The target is an NlpE-like protein from Flavobacterium, or possibly one domain of it. Its site spans several strands and their neighbouring loops, with many lysines around a hydrophobic patch.

Target sequence: MKIFYFFTFFFFTIVGFSQEYVGQYSKKKIAKNGELFEFSLTLNNDNSYTIEIHRNLNQCNSVDEFFRGKGKWQKENKKIRFFPDLSNEKNEIDLSGATARFDSKNKKVLVFFNLISSWDLSVGMQKID

Starting antibody Fv: VH: QVQLVESGAEVKKPGSSVKVSCKASGGSFLRFIFSWVRQAPGQGPEWMGGIFLSLDSIKYAPKFQGRVTITADDFAGTVYMELSSLRSEDTAMYYCAKGDIDPGYWGLDVWGKGTTVTVSS VL: QSVLTQPPSVSAAPGQKVTISCSGSSSDFGDDDISWYQQLPGTAPKLLIYDDNKRPSGIPDRFSGSKSGTSATLGITGLQTGDEADYYCGTDESILGATYVFGGGTKLTVL

Predicted structure:
């Protein structure tokens, strides 16, 4: 069971947390141009998260790019809000503009809307644990 | 401002097929969730099927499974609905409508004006 | 597929308040995000309420939505003759499949 944190004035309120959503989520996707994407999200019981995107650009001369993000997460009803720990490192994922929601019929799926806005990308990640 | 424009009205014979287009302008086409909704005279709206472009997900209502095909042309910004094996009870107004992928907004917020498909022998 | 049930009709006088109910057949109805649509005669449906209780831009605050348990409610205050229309609730059944369902509709008559 996760402890509720209550911050005073000028801090956001941490509201609600469910152990059933803690775990690892992933998705493999093949883009129309043949690029391979692997998405991995971990939601930890201490409210931390990590996200990693592996992008493979070429089958013949495989070029791998890795994008990483981390921070805190908070469940609000069906939504998840992300509070990134930004460091301005290369290939850093900033989820502060991302919105995510659990599917109402398949509660093992987390759907990101506009995961990376410059890619105009939405993805449904399946809970694997 | 997003606008949805369906193709023109059609008159069809029983047993034939109809393909209706829905041109989207404005907004980010790939983030839309499109629905095809029909409404027979004096009836409520009836969801036929939908396409979630960014998830590559297409679903059909059980009533229309096997007769309806929904496709999209990302380049043209257009969604299509084809209904085959037409019957007289398929006479209705056909709408395209879209929702956004924003998690705080699941309603069908933009509708086309609709296009009539009339099936007569 | 879920069924959304609405009363077939309601009526009230101008200036009064009316409520229109929408109840779901699914045990997880409380997790569904309910939308409400107004359909004036001869027009396409128009979104009034989304996410249970939120109004799109341009919808007056005399339209309100709420949800409790297995029932959602559209409230309309300060009724006007122009509010006479068909009202539908709707919800997505699964984000992954882009599936949607409408209620059977409620005819509002303003007397």
């Amino acid at each position: 069971m996760k402890i509720f944190y209550f911050f005073t004035f000028f801090f956001f309120t941490i509201v609600g947390f469910s152990q059933e959503y803690v775990g690892q989520y992933s998705k493999k996707k093949i883009a129309k141009n043949g690029e391979l994407f692997e998405f991995s999200l971990t939601l930890n019981n201490d409210n931390s998260y990590t996200i990693e995107i592996h992008r493979n650009l070429n089958q013949c001369n495989s070029v791998d790019e890795f994008f990483r993000g981390k921070g805190k997460w908070q469940k609000e009803n069906k939504k998840i809000r992300f509070f990134p720990d930004l460091s301005n490192e290369k290939n850093e994922i900033d989820l502060s503009g991302a919105t995510a929601r659990f599917d109402s019929k398949n509660k093992k799926v987390l759907v990101f809307f506009n995961l990376i806005s410059s890619w105009d990308l939405s993805v449904g990640m399946q809970k694997i644990d | 401002q997003v606008q949805l424009v369906e193709s023109g009205a059609e008159v069809k014979k029983p047993g034939s097929s109809v393909k209706v287009s829905c041109k989207a302008s404005g907004g980010s086409f790939l983030r839309f969730i499109f629905s095809w909704v029909r409404q027979a005279p004096g009836q409520g709206p009836e969801w036929m099927g939908g396409i979630f472009l960014s998830l590559d997900s297409i679903k059909y209502a059980p009533k229309f499974q096997g007769r309806v095909t929904i496709t999209a042309d990302d380049f043209a910004g257009t969604v299509y609905m084809e209904l085959s094996s037409l019957r007289s009870e398929d006479t209705a107004m056909y709408y395209c409508a879209k929702g956004d992928i924003d998690p705080g907004y699941w309603g069908l917020d933009v509708w086309g004006k609709g296009t009539t498909v009339t099936v007569s022998s | 597929q879920s069924v959304l049930t609405q009363p077939p009709s309601v009526s009230a006088a101008p200036g009064q308040k009316v409520t229109i109910s929408c109840s779901g057949s699914s045990s997880d109805f409380g997790d569904d995000d309910i939308s409400w649509y107004q359909q004036l005669p001869g027009t396409a449906p128009k979104l009034l309420i989304y996410d249970d209780n939120k109004r799109p831009s341009g919808i007056p605050d005399r339209f309100s939505g709420s949800k409790s348990g297995t029932s959602a409610t559209l409230g309309i205050t300060g009724l006007q003759t122009g509010d006479e229309a068909d009202y539908y609730c709707g919800t997505d059944e699964s984000i992954l499949g882009a599936t949607y369902v409408f209620g059977g509709g409620t005819k509002l008559t303003v007397l």

All structures and binding effects here are computed, and none is measured. Numbering is sequential along each chain. Antibody residues are marked heavy or light, and all others are the target's.

At the start, heavy Phe52, Ile101 and Trp106 gather on target Phe113. Light CDR3 hydrogen-bonds to Asp103, while light CDR1 aspartates pair with basic residues.

## Mutant 1

With heavy D56T and light S94Q, the design underperforms the start in silico. Heavy Asp56 only grazes Lys29, whereas light Ser94 hydrogen-bonds to Asp103 and lies against Lys105. A longer glutamine may not fit there, but the mutant has no reliable pose to inspect.

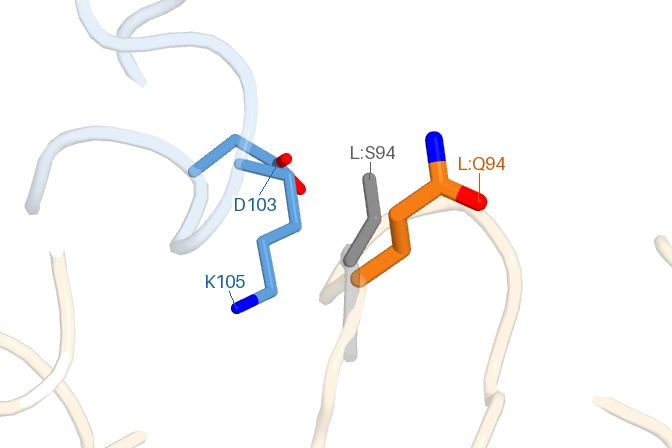
Light S94Q beside target Asp103 and Lys105, with the old side chain gray, the new one orange and target residues blue. In every panel, a dashed line is a polar contact in that particular model; a bond that most other predictions lack is treated as absent in the text.

## Mutant 2

Heavy I58L and light G97E make the modelled interaction much stronger, and this becomes the running best. Light Gly97 has no lasting contact, but the glutamate forms a salt bridge with Lys105 and a hydrogen bond with Asn106. Light Asp28 switches from Lys105 to Lys107. Heavy position 58 has no steady contact either way, so the glutamate is the likelier contributor, though it is not tested alone.

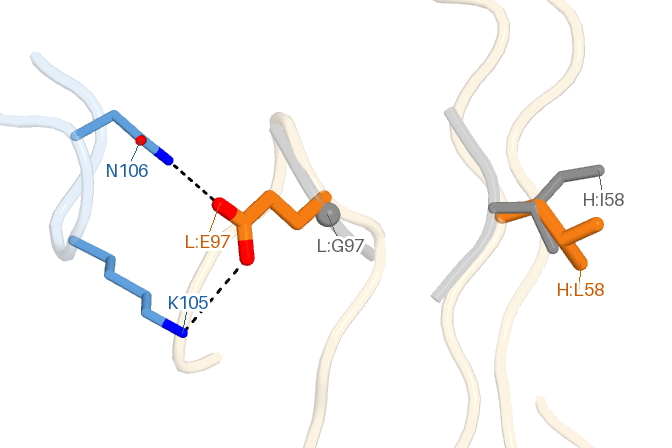
Light G97E and heavy I58L, with target Lys105 and Asn106.

## Mutant 3

The pair heavy R31S and light L96F underperforms the running best in silico. The heavy swap removes glancing contacts with Asn114 and Asp120. Light Phe96 keeps the backbone hydrogen bond to Asp103 but trades Asn106 for Gly124, and light Asp28 loses its salt bridge. Either swap could be responsible.

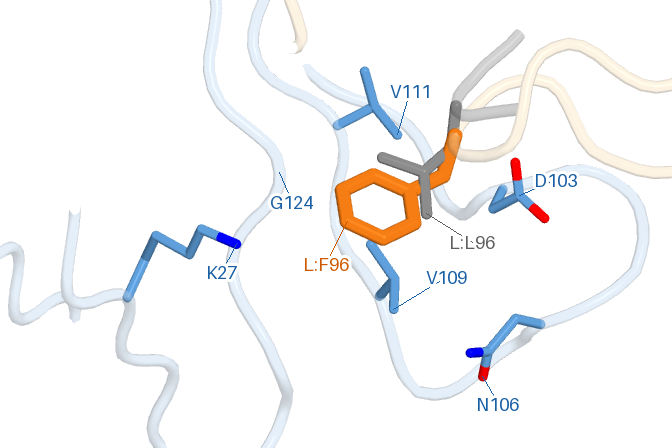
Light L96F among target Asp103, Asn106, Val109 and Gly124.

## Mutant 4

Under light D31N and S94Q, the modelled interaction gets much weaker, with no dependable pose. In the running best, light Asp31 forms a salt bridge with Lys107, which neutral asparagine cannot reproduce. That loss may compound a disturbance of the bond from light Ser94 to Asp103.

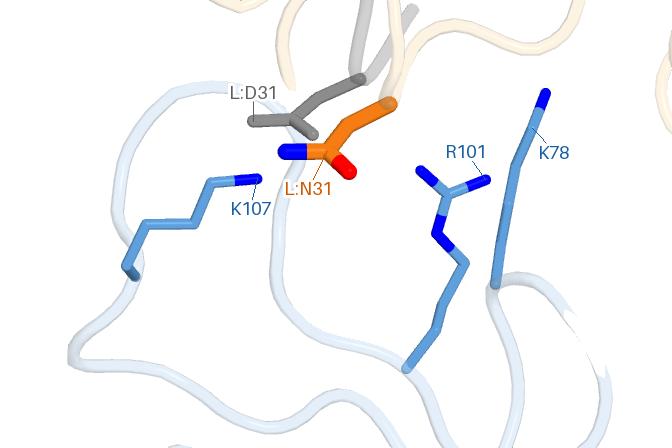
Light D31N near target Lys78, Arg101 and Lys107.

## Mutant 5

Heavy I101P with heavy P103R outperforms the running best in silico, and both swaps carry forward. Heavy Pro101 rests on Phe113 as the isoleucine does. Heavy Arg103 gives up a backbone hydrogen bond to Lys79 and finds no steady partner. The gains lie elsewhere: heavy Phe52 meets Phe113, heavy Ser54 adds a bond to Ser122, and heavy Asp102 makes a backbone bond to Thr99. Moving the proline may reshape the loop favorably.

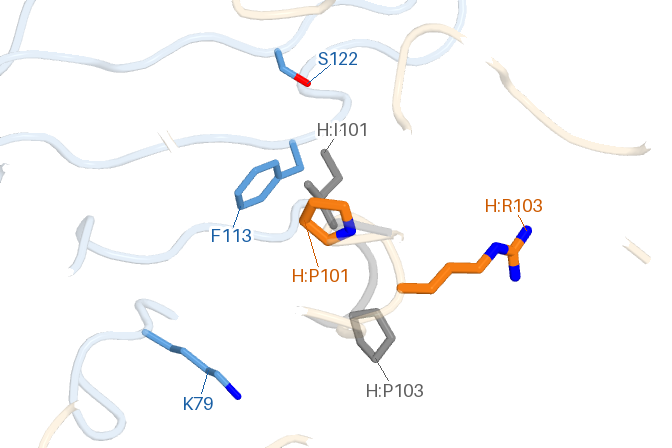
Heavy I101P and P103R, with target Lys79, Phe113 and Ser122.

## Mutant 6

Swapping in heavy S54L and light D33K greatly weakens the modelled interaction and leaves the pose uncertain. Leucine lacks the hydroxyl that heavy Ser54 offers Ser122. Light Asp33 pairs with target Arg101, so a lysine there would plausibly turn attraction into repulsion.

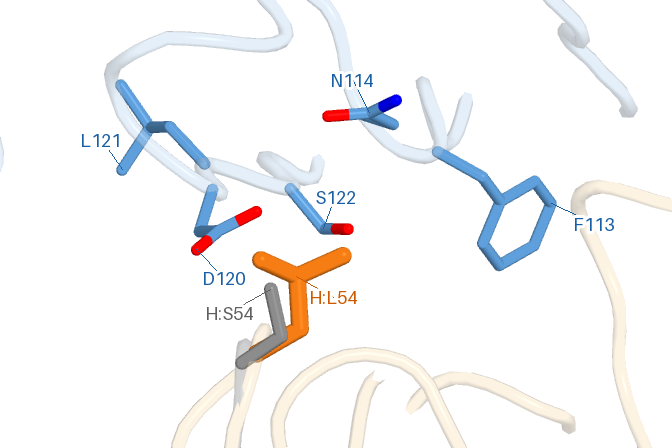
Heavy S54L laid onto the earlier design's pose, near target Phe113, Asp120 and Ser122.

## Mutant 7

Carrying heavy S54W and light S94R, the design underperforms in silico by a wide margin. No convincing placement emerges. Both serines make hydrogen bonds, the heavy one to Lys29 and Ser122, the light one to Asp103 and Asn106. Bulky replacements probably crowd these spots, and arginine would bring positive charge beside Lys105.

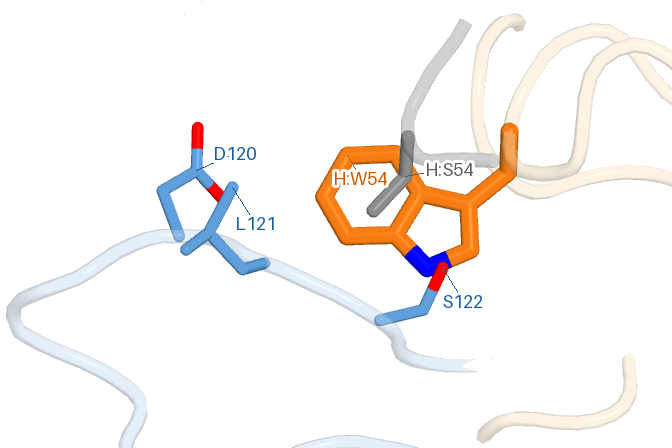
Heavy S54W beside target Asp120, Leu121 and Ser122.

## Mutant 8

Light E93H and L96F leave the modelled interaction weaker. Light His93 leans on Lys105 without the glutamate's backbone-to-backbone hydrogen bond. Light Phe96 again exchanges Asn106 for Gly124, and light Ser94 also loses Asn106. Phenylalanine now features in two setbacks, each time with another swap.

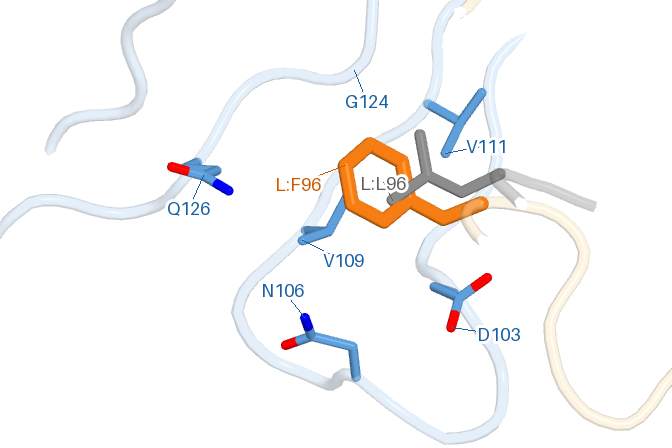
Light L96F with target Asp103, Asn106, Val111 and Gly124.

## Mutant 9

Heavy D102T plus light S94I underperforms markedly in silico. Heavy Thr102 retains the contacts with Thr99 and Asn114 and adds Phe113. Light Ile94 still touches Lys105 but has no hydroxyl for Asp103 and Asn106. Those missing hydrogen bonds seem the likelier cause, consistent with the other replacements of this serine.

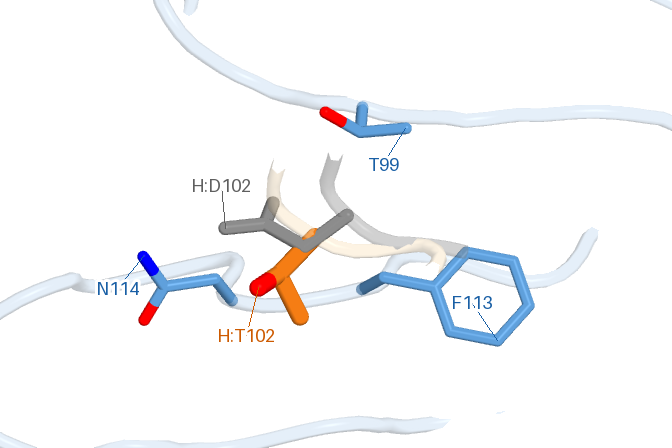
Heavy D102T near target Thr99, Phe113 and Asn114.

## Mutant 10

With heavy P101V and light E97Y, the modelled interaction gets weaker. Heavy Val101 stays on Phe113, but light Tyr97 merely brushes Asp103 and Asn106. The salt bridge to Lys105 and hydrogen bond to Asn106 disappear, which supports a role for the glutamate.

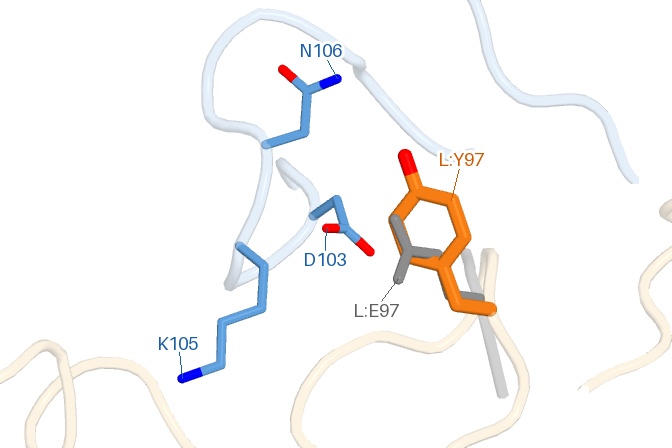
Light E97Y beside target Asp103, Lys105 and Asn106.

## Mutant 11

Together, heavy L55F and light D32E underperform the running best in silico. Heavy Phe55 covers Val111, Ser122 and Val123, just as leucine does, and light Glu32 turns a faint contact with Lys78 into a backbone hydrogen bond. However, heavy Ser54 loses a bond to Ser122, and heavy Asp102 loses one to Thr99. The larger ring may shift its neighbours, though the mixed changes give no clear cause.

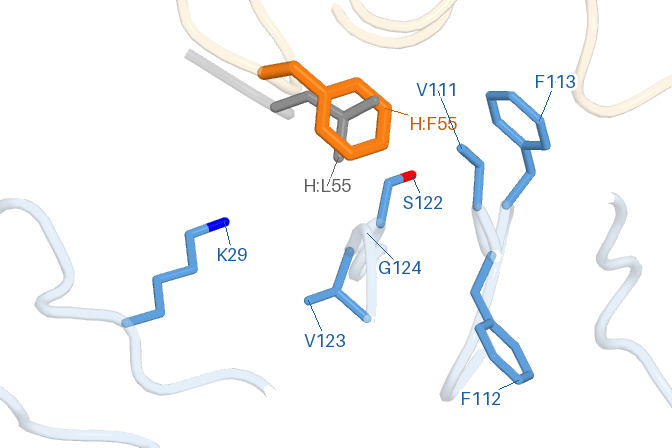
Heavy L55F among target Val111, Phe113, Ser122 and Val123.

## Mutant 12

Light D33F and L96Y strengthen the modelled interaction, giving a new running best. Light Phe33 gives up the salt bridge to target Arg101 and instead lies against Asn77, Lys78, Lys79 and Arg101. Long basic side chains can offer an aromatic ring a good packing surface. Light Tyr96 keeps Asp103, Val109 and Val111 while trading Asn106 for Gly124. Phenylalanine makes the same trade in mutants 3 and 8, so that change alone does not explain the gain.

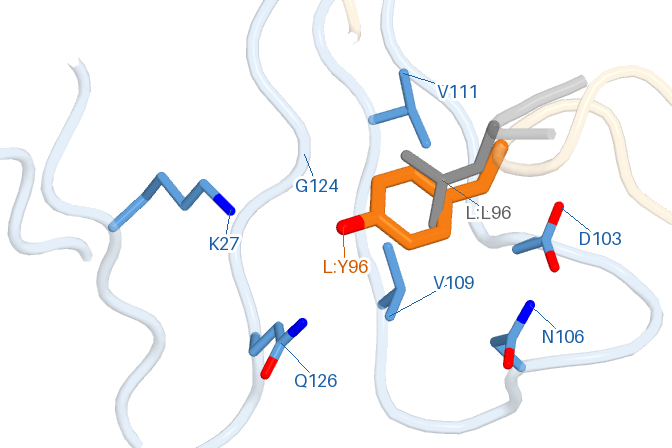
Light L96Y among target Asp103, Val109, Val111 and Gly124.

## Mutant 13

Heavy P101R combined with light E93D underperforms sharply in silico. Light Asp93 keeps its backbone bond to Lys105 and adds a salt bridge. Heavy Arg101, however, only skims Phe113, where proline sits firmly, and heavy Asp102 loses its backbone bond to Thr99 and its contact with Asn114. A long, charged side chain appears ill suited to this hydrophobic spot.

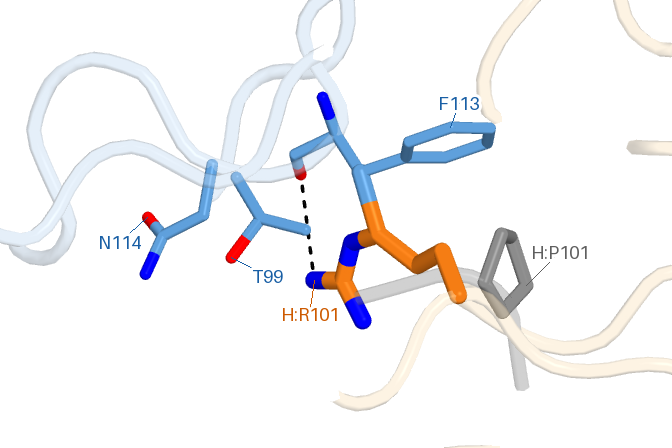
Heavy P101R near target Thr99, Phe113 and Asn114.

## Mutant 14

After heavy F52D and light F33Y, the modelled interaction is far weaker, and no trustworthy pose results. Aspartate replaces a ring resting on Phe113 with a charge that is costly to bury. Tyrosine adds only a hydroxyl to the ring facing Asn77 and its basic neighbours. The heavy swap looks more disruptive, but the two effects cannot be separated.

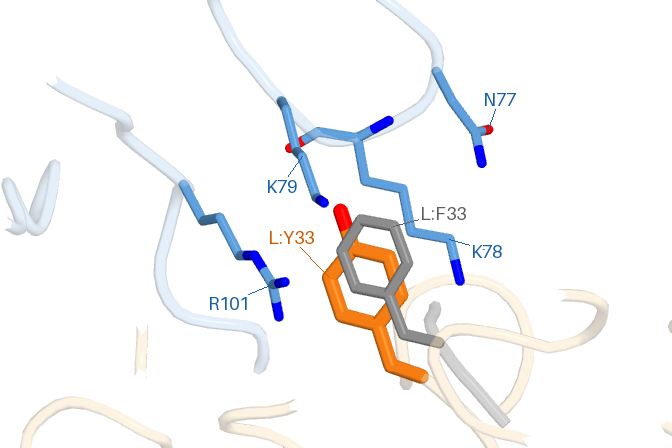
Light F33Y beside target Asn77, Lys78, Lys79 and Arg101.

## The resulting design

Mutant 12 is the overall best and far outperforms the start in silico, with a confidently predicted interface. It carries heavy I58L, I101P and P103R, and light D33F, L96Y and G97E.

Final sequence: VH: QVQLVESGAEVKKPGSSVKVSCKASGGSFLRFIFSWVRQAPGQGPEWMGGIFLSLDSLKYAPKFQGRVTITADDFAGTVYMELSSLRSEDTAMYYCAKGDPDRGYWGLDVWGKGTTVTVSS VL: QSVLTQPPSVSAAPGQKVTISCSGSSSDFGDDFISWYQQLPGTAPKLLIYDDNKRPSGIPDRFSGSKSGTSATLGITGLQTGDEADYYCGTDESIYEATYVFGGGTKLTVL

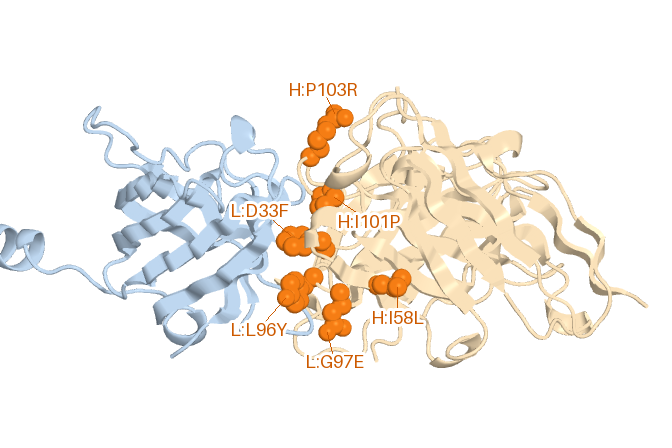
The whole final complex, with the target pale blue, the binder pale orange and side chains that differ from the start as orange spheres.

## What this target wants

Because the swaps come in pairs, preferences at single positions are inferences. The predictions favor nonpolar cover for target Phe113, supplied by heavy Phe52, Pro101 and Trp106 and light Ile95. Heavy Leu55 and light Tyr96 extend that cover over the nearby valines.

Around this patch, they favor small hydrogen-bonding residues: heavy Ser54 for Ser122, and light Ser94 for Asp103 and Asn106. Acids suit the lysines, notably light Glu97 opposite Lys105 and the light CDR1 aspartates near Lys107. Yet a basic surface need not be matched with acid everywhere, since light Phe33 fits against target Lys78, Lys79 and Arg101.

The predictions disfavor charge at heavy 52 or 101, larger side chains at heavy 54 or light 94, lysine at light 33, and loss of the acid at light 31 or 97.